Client: The target is an adenine methyltransferase from Hyphomicrobiales.

Target sequence: MSVEWVTPKAYINMARQVMGGIDLDPASSDFAQINVQAERYYTPDDDGLGNPRFGRVWLSPPNGRGSFAAFTDRLVEEYLSGRVLEAIALVPNNTDTAWYHRLFRVPNMRVCLKTGRIRFETRDRKPGTPAQGQSFFYLGPNVDRFKEVFSPIGNVWGAA

Starting minibinder: MTPAERLEEVFNRLAEAAREVNRVGGTSGEANRILKAIFKANWLVEKLKQRVERLERRASGWHR

Predicted complex (target, then binder):
Amino acid sequence: MSVEWVTPKAYINMARQVMGGIDLDPASSDFAQINVQAERYYTPDDDGLGNPRFGRVWLSPPNGRGSFAAFTDRLVEEYLSGRVLEAIALVPNNTDTAWYHRLFRVPNMRVCLKTGRIRFETRDRKPGTPAQGQSFFYLGPNVDRFKEVFSPIGNVWGAA
Amino acid sequence: MTPAERLEEVFNRLAEAAREVNRVGGTSGEANRILKAIFKANWLVEKLKQRVERLERRASGWHR
């Protein structure tokens, strides 16, 4: 019965400005793709964790038991293997969890949002406001471009 | 090398080519078109590799 929350198009456009395109959205739906428009996407019906990772990835993991750990672990693994060229992930600020710190095992940039919580879109046109703050993580070589594009919405920091 | 292993090497070489295109062309329109093509190929290679792995398991008599 939960209403699906999708990332507003404005943030997807920012991700495109950084990466030049989005090849894969591995944790998606037909509804989310109205905004994301990745070249390929996986849904729960597609066994999203079992399918290949590649290219320039947009990741917004679903809420759910162990979901953040599963999707972020896979993203880091495939970035280290070189199969994922670069990625932008939008995740909650669960800074005291193992999965959150897994993202720090690779060079990354991130933005701490200064303008409040992200107002996710829903089918009902009512915004979904998450209970926790969110951060965008960038895994990739274009760190100056990430800073340029994302600095208007928060403080960008990281180890290049 | 097995056929599946050969396809994994193809995937890796395409990924390496994509890194070089990204390094030289950045976010240019030409680089983006090349990257899209490479990653479409990578997805197809992975799907073919998965099919070949299934056939190799059947030919070898592996338990499932």

Consultant: Every structure and change in binding discussed here is predicted, not measured.

Client: Is binding preserved, improved or reduced by swapping the binder's phenylalanine 39 to valine?

Consultant: Greatly reduced, the predictions say. Phe39, on the binder's second helix, rests against target Asp23, Phe54, Gly55 and Leu85. Valine loses Phe54 and Leu85, probably because it is too short to span this hydrophobic patch.

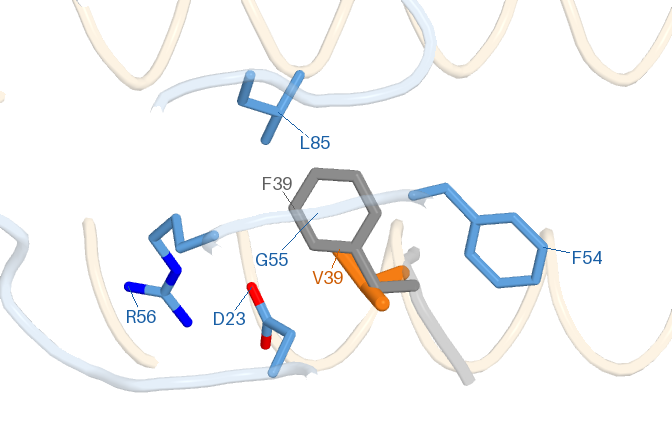
Phenylalanine 39 to valine, with the old side chain gray, the new one orange, and target Asp23, Phe54, Gly55 and Leu85 blue. Dashes in these pictures mark polar contacts in a single prediction; the description keeps to bonds found in a majority of the models.

Client: True or false: asparagine 22 to leucine, threonine 27 to asparagine and asparagine 32 to leucine together strengthen binding.

Consultant: False; predicted binding gets far weaker, and the mutant cannot be placed reliably. Originally, binder Asn22 touches target Leu85, loop residue Thr27 meets target Gly20, and Asn32 hydrogen-bonds to target Arg56 and the Gly20 backbone. Leucine cannot make those bonds, though any of these swaps could be responsible.

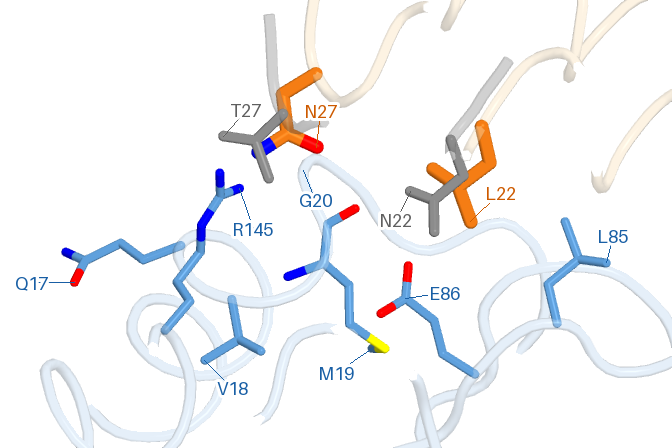
Threonine 27 to asparagine and asparagine 22 to leucine, with target Gly20 and Leu85.

Client: How does leucine 35 to tryptophan compare with the current lead, still the starting design?

Consultant: It probably underperforms badly, and its position on the target is uncertain. Leu35, on the binder's second helix, fits against target Arg56 and Leu85, where a bulky indole may lack room.

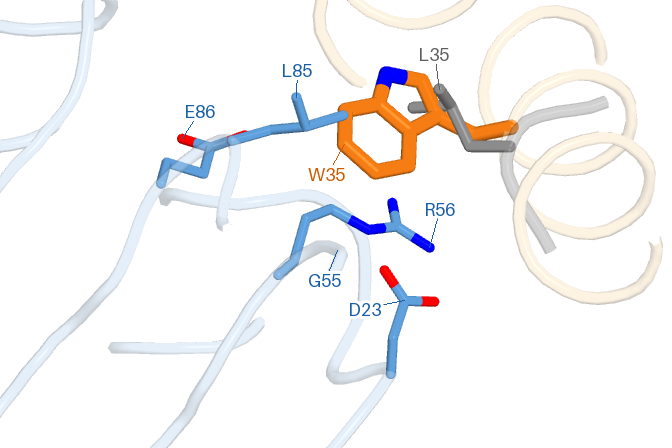
Leucine 35 to tryptophan, with target Arg56 and Leu85.

Client: What happens to binding after phenylalanine 11 to glutamine?

Consultant: It is predicted to be preserved. Phe11, on the binder's first helix, lies against target Arg83, while glutamine finds no lasting partner. That ring contact seems dispensable here, but the swap is not kept.

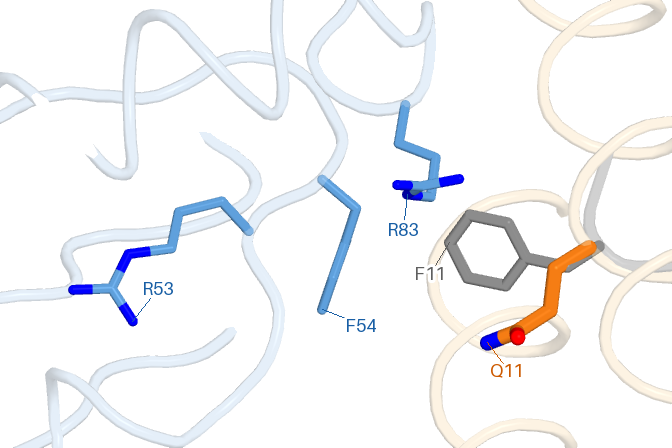
Phenylalanine 11 to glutamine, with target Phe54 and Arg83.

Client: True or false: asparagine 12 to tyrosine with leucine 35 to tyrosine strengthens binding.

Consultant: False; modelled binding weakens. Binder Tyr12 settles against target Gly82 and Arg83, whereas asparagine only grazes Arg83. Binder Tyr35 keeps target Arg56 but loses Leu85. A large ring may again suit position 35 poorly, although the swaps are not separated.

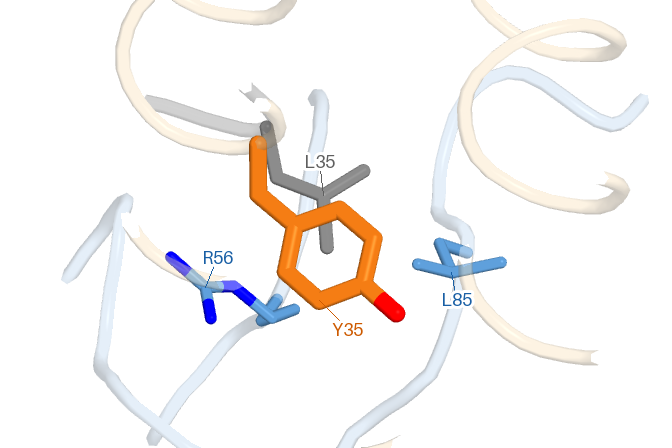
Leucine 35 to tyrosine, with target Arg56 and Leu85.

Client: Evaluate phenylalanine 39 to lysine against the current lead.

Consultant: It probably underperforms by a wide margin. The binder docks differently, with its Lys39 hydrogen-bonding to target Tyr79 and touching Gly82. A charged tip is presumably a poor substitute for a ring beside target Phe54 and Leu85.

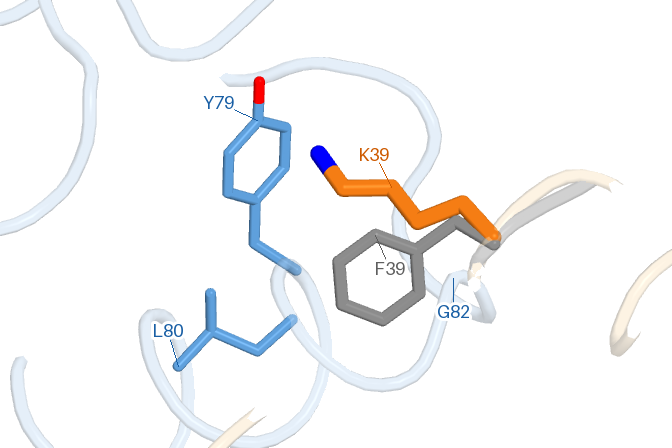
Phenylalanine 39 to lysine, with the old binder overlaid on the new pose beside target Tyr79 and Gly82.

Client: Is binding preserved, improved or reduced following alanine 15 to tyrosine and asparagine 32 to glutamine?

Consultant: Sharply reduced in the predictions, with no dependable bound arrangement. Binder Ala15 skims target Gly82, so tyrosine might crowd it, while the longer Gln32 might misalign the bonds to target Gly20 and Arg56. Either could contribute.

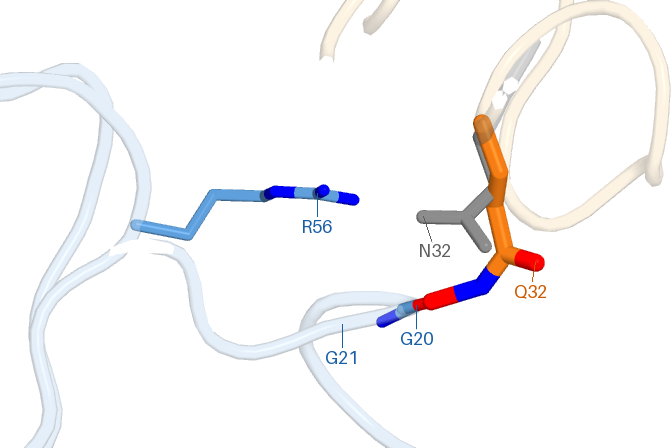
Asparagine 32 to glutamine, with target Gly20 and Arg56.

Client: True or false: asparagine 22 to valine strengthens binding.

Consultant: False; computed binding gets weaker. Both side chains sit against target Leu85, so the contacts leave this drop unexplained.

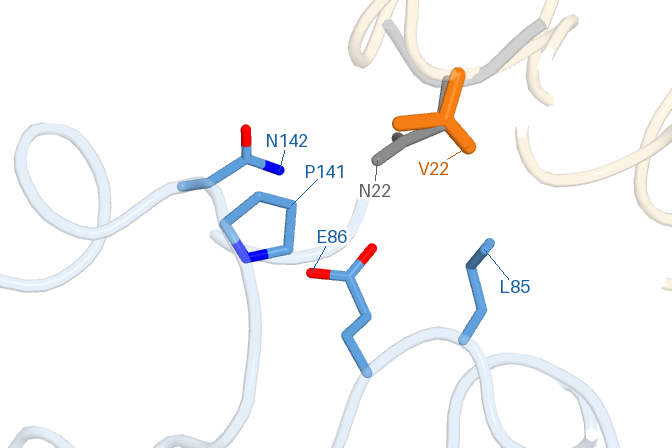
Asparagine 22 to valine, with target Leu85 and Glu86.

Client: How does asparagine 22 to glutamine with glutamine 50 to methionine compare?

Consultant: It probably outperforms the starting design and becomes the current lead. Binder Gln22 keeps target Leu85 and reaches Glu86 with a hydrogen bond. Binder position 50 only brushes target Pro52 either way, so the longer amide is a plausible but unisolated cause.

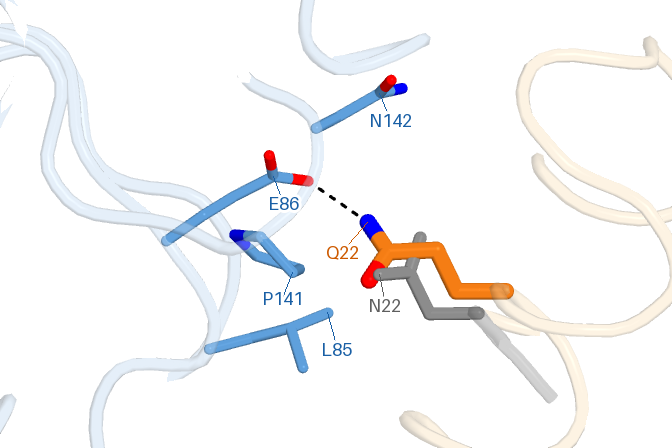
Asparagine 22 to glutamine, with target Leu85 and Glu86.

Client: What becomes of binding after glutamine 22 to methionine and lysine 49 to glutamine?

Consultant: It is predicted to fall steeply. Binder Met22 touches target Leu85 and Glu86 but lacks the hydrogen bond. Replacing binder Lys49 removes a positive charge near target Arg83, which ought to help, so suspicion falls on the lost bond, without proof.

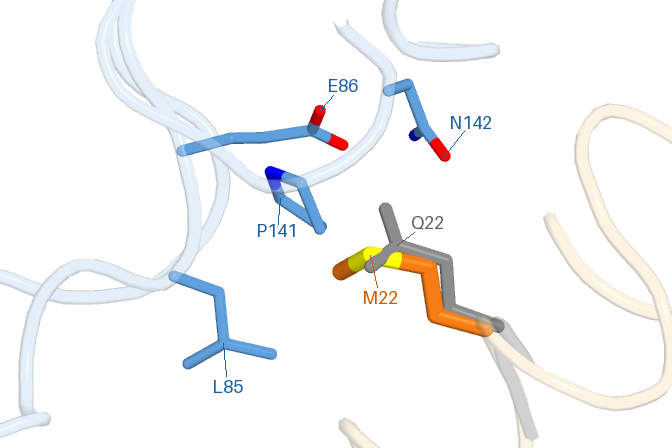
Glutamine 22 to methionine, with target Leu85 and Glu86.

Client: True or false: glutamate 46 to aspartate strengthens binding.

Consultant: True, predicted binding improves, and this mutant becomes the current lead. On the second helix, the shorter acid stays against target Pro52 but gives up its salt bridge to Arg83. Meanwhile, binder Asn12 hydrogen-bonds to that arginine, binder Lys49 no longer sits near it, and binder Phe11 gains target Pro52. This rearrangement may outweigh the lost bridge.

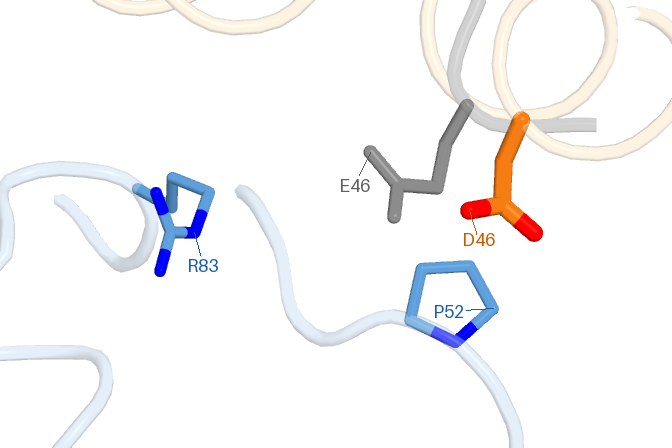
Glutamate 46 to aspartate, with target Pro52 and Arg83.

Client: Evaluate phenylalanine 11 to proline with arginine 19 to asparagine.

Consultant: It probably underperforms the current lead. Binder Phe11 covers target Pro52, Phe54 and Arg83, whereas proline hardly reaches Arg83 and may distort the first helix. Binder Asn19 also loses arginine's hydrogen bond to the target's Gly82 backbone. Either loss could matter.

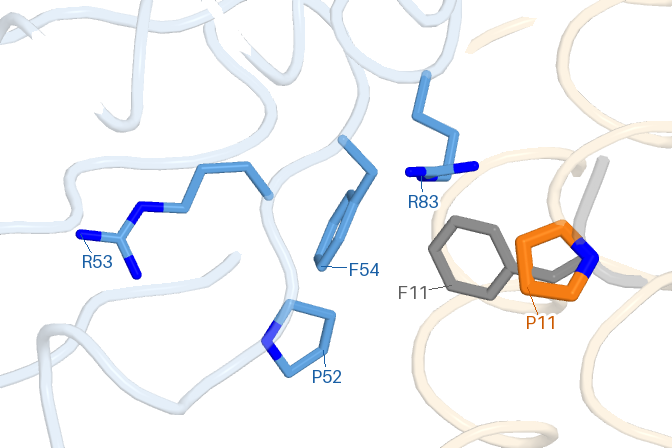
Phenylalanine 11 to proline, with target Pro52, Phe54 and Arg83.

Client: Is binding preserved, improved or reduced following asparagine 12 to leucine and leucine 35 to glutamine?

Consultant: Preserved, as modelled, and neither swap is kept. Binder Leu12 trades a hydrogen bond to target Arg83 for packing against Gly82 and Arg83, while binder Asp46 forms a salt bridge to that arginine, perhaps compensating. Binder Gln35 still leans on target Arg56.

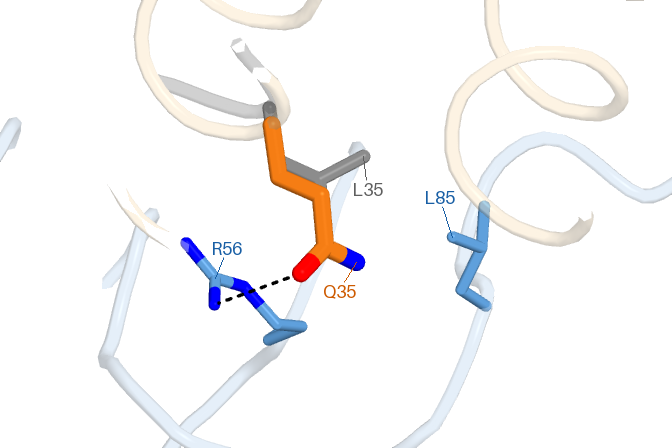
Leucine 35 to glutamine, with target Arg56 and Leu85.

Client: True or false: asparagine 12 to aspartate, alanine 15 to serine and glutamine 22 to arginine strengthen binding.

Consultant: True, binding is expected to improve, making this the current lead. Binder Asp12 and Arg22 turn hydrogen bonds into salt bridges with target Arg83 and Glu86, respectively. Arg22 also bonds to the target's Val18 backbone and lies along Met19 and Leu85, while binder position 15 stays peripheral. Charge pairing probably helps, but the credit belongs to the set.

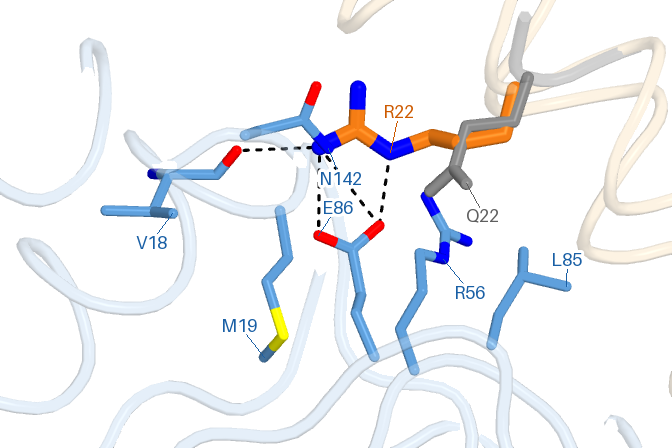
Glutamine 22 to arginine, with target Val18, Met19, Leu85 and Glu86.

Client: How does a mutant with arginine 22 to tyrosine, tryptophan 43 to tyrosine and aspartate 46 to tyrosine compare?

Consultant: It probably underperforms the current lead. Binder Tyr22 hydrogen-bonds to target Glu86, Asn142 and the Met19 backbone, but cannot form a salt bridge. Binder Tyr43 loses tryptophan's contact with target Tyr42, and binder Tyr46 keeps target Pro52. The new bonds apparently fail to repay the losses.

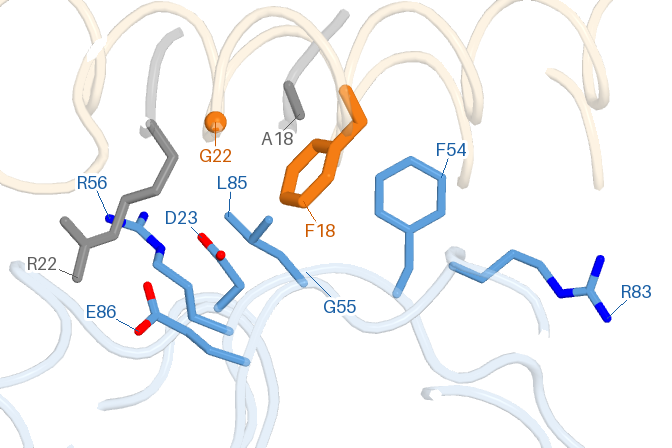
Arginine 22 to tyrosine, with target Met19, Glu86 and Asn142.

Client: And the finished design?

Consultant: I need to correct the order first: that tyrosine mutant follows one with phenylalanine 11 to leucine, alanine 18 to phenylalanine and arginine 22 to glycine, made from the same current lead. That earlier mutant probably underperforms severely, with no trustworthy placement. Glycine removes the side chain that reaches target Glu86, and binder Phe18 may crowd target Leu85, though no swap is isolated. Neither mutant is kept.

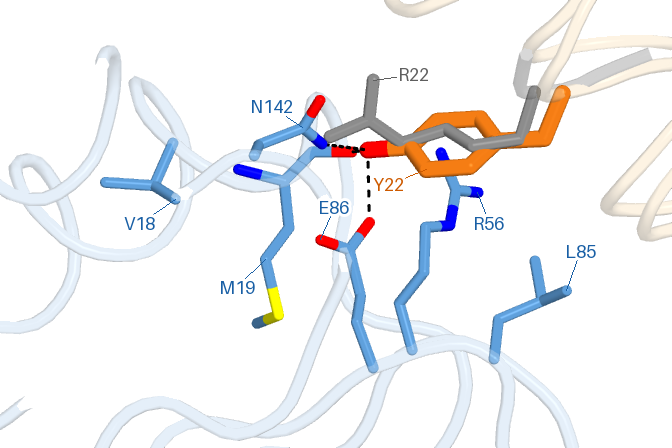
Arginine 22 to tyrosine, with target Val18, Met19, Leu85 and Glu86.

Client: True or false: arginine 22 to serine with tryptophan 43 to glutamine strengthens binding.

Consultant: False; predicted binding weakens. Binder Ser22 retains only target Leu85. Binder Gln43 hydrogen-bonds to target Arg40 and keeps Phe54, but loses Tyr42 and Pro52. Both smaller side chains cover less surface, which may explain the decline.

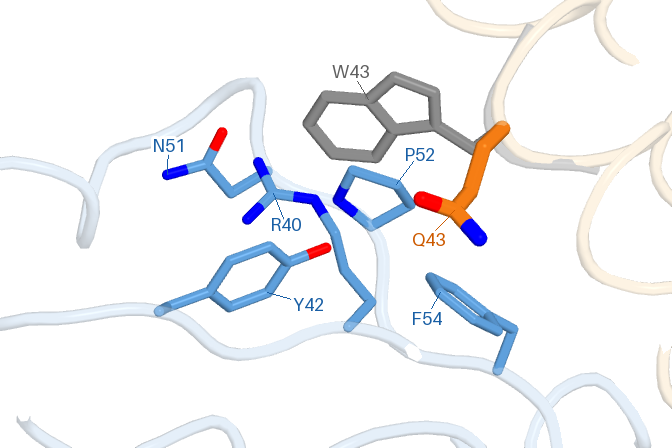
Tryptophan 43 to glutamine, with target Arg40, Tyr42, Pro52 and Phe54.

Client: Evaluate asparagine 32 to glutamate.

Consultant: It probably underperforms the current lead, even though a hydrogen bond to target Arg56 becomes a salt bridge. Binder Arg22 now lies near that same arginine, so repulsion may offset the new attraction.

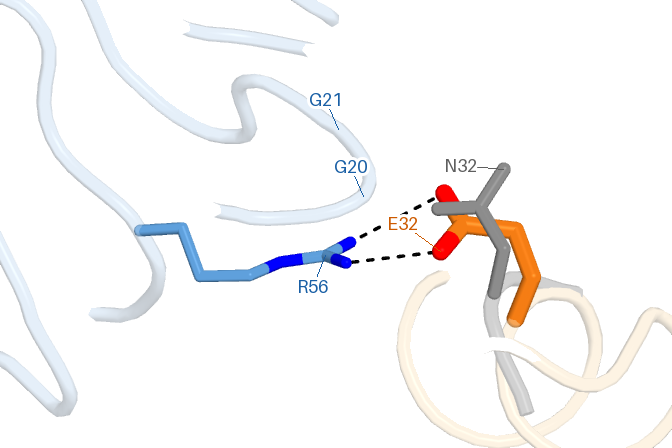
Asparagine 32 to glutamate, with target Gly20 and Arg56.

Client: What happens to binding after threonine 27 to methionine, phenylalanine 39 to histidine and lysine 47 to tyrosine?

Consultant: It is predicted to drop greatly, and no convincing complex emerges. The swaps put at risk binder Thr27's contact with target Gly20, binder Lys47's hydrogen bond to target Asn51, and binder Phe39's packing. A poor fit for polar histidine would agree with the other swaps at 39, but is not isolated.

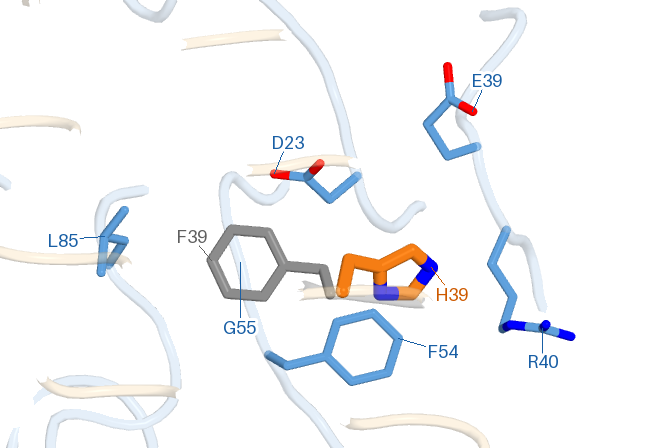
Phenylalanine 39 to histidine, overlaid on the earlier design's pose, with target Asp23, Phe54 and Leu85.

Client: Which design is best overall?

Consultant: The one carrying Asp12, Ser15, Arg22, Asp46 and Met50. It is predicted to bind far better than the start, with a confidently modelled interface.

Final sequence: MTPAERLEEVFDRLSEAAREVRRVGGTSGEANRILKAIFKANWLVDKLKMRVERLERRASGWHR

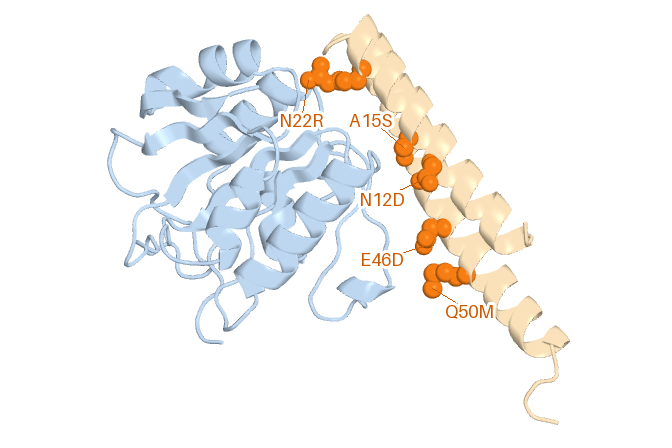
The final complex, with the target pale blue, the binder pale orange and side chains that differ from the start as orange spheres.

Client: What does this target want from a binder?

Consultant: The predictions favor an aromatic center: binder Phe39 against target Phe54 and Leu85, and probably binder Trp43 across target Arg40, Tyr42, Pro52 and Phe54. Around it, they favor matched charges, with binder Glu8 and Asp12 at target Arg83, binder Arg22 at target Glu86, and binder Lys36 at target Glu39, though positions 8 and 36 are never varied. Binder Arg19 adds a bond to the target's Gly82 backbone. Neutral asparagine is preferred at binder position 32, and aspartate over glutamate at 46.

They disfavor small or charged residues at binder position 39, large rings at 35 and valine at 22. An extra salt bridge is no guarantee either: positions 32 and 46 suggest that its value depends on the neighboring charges.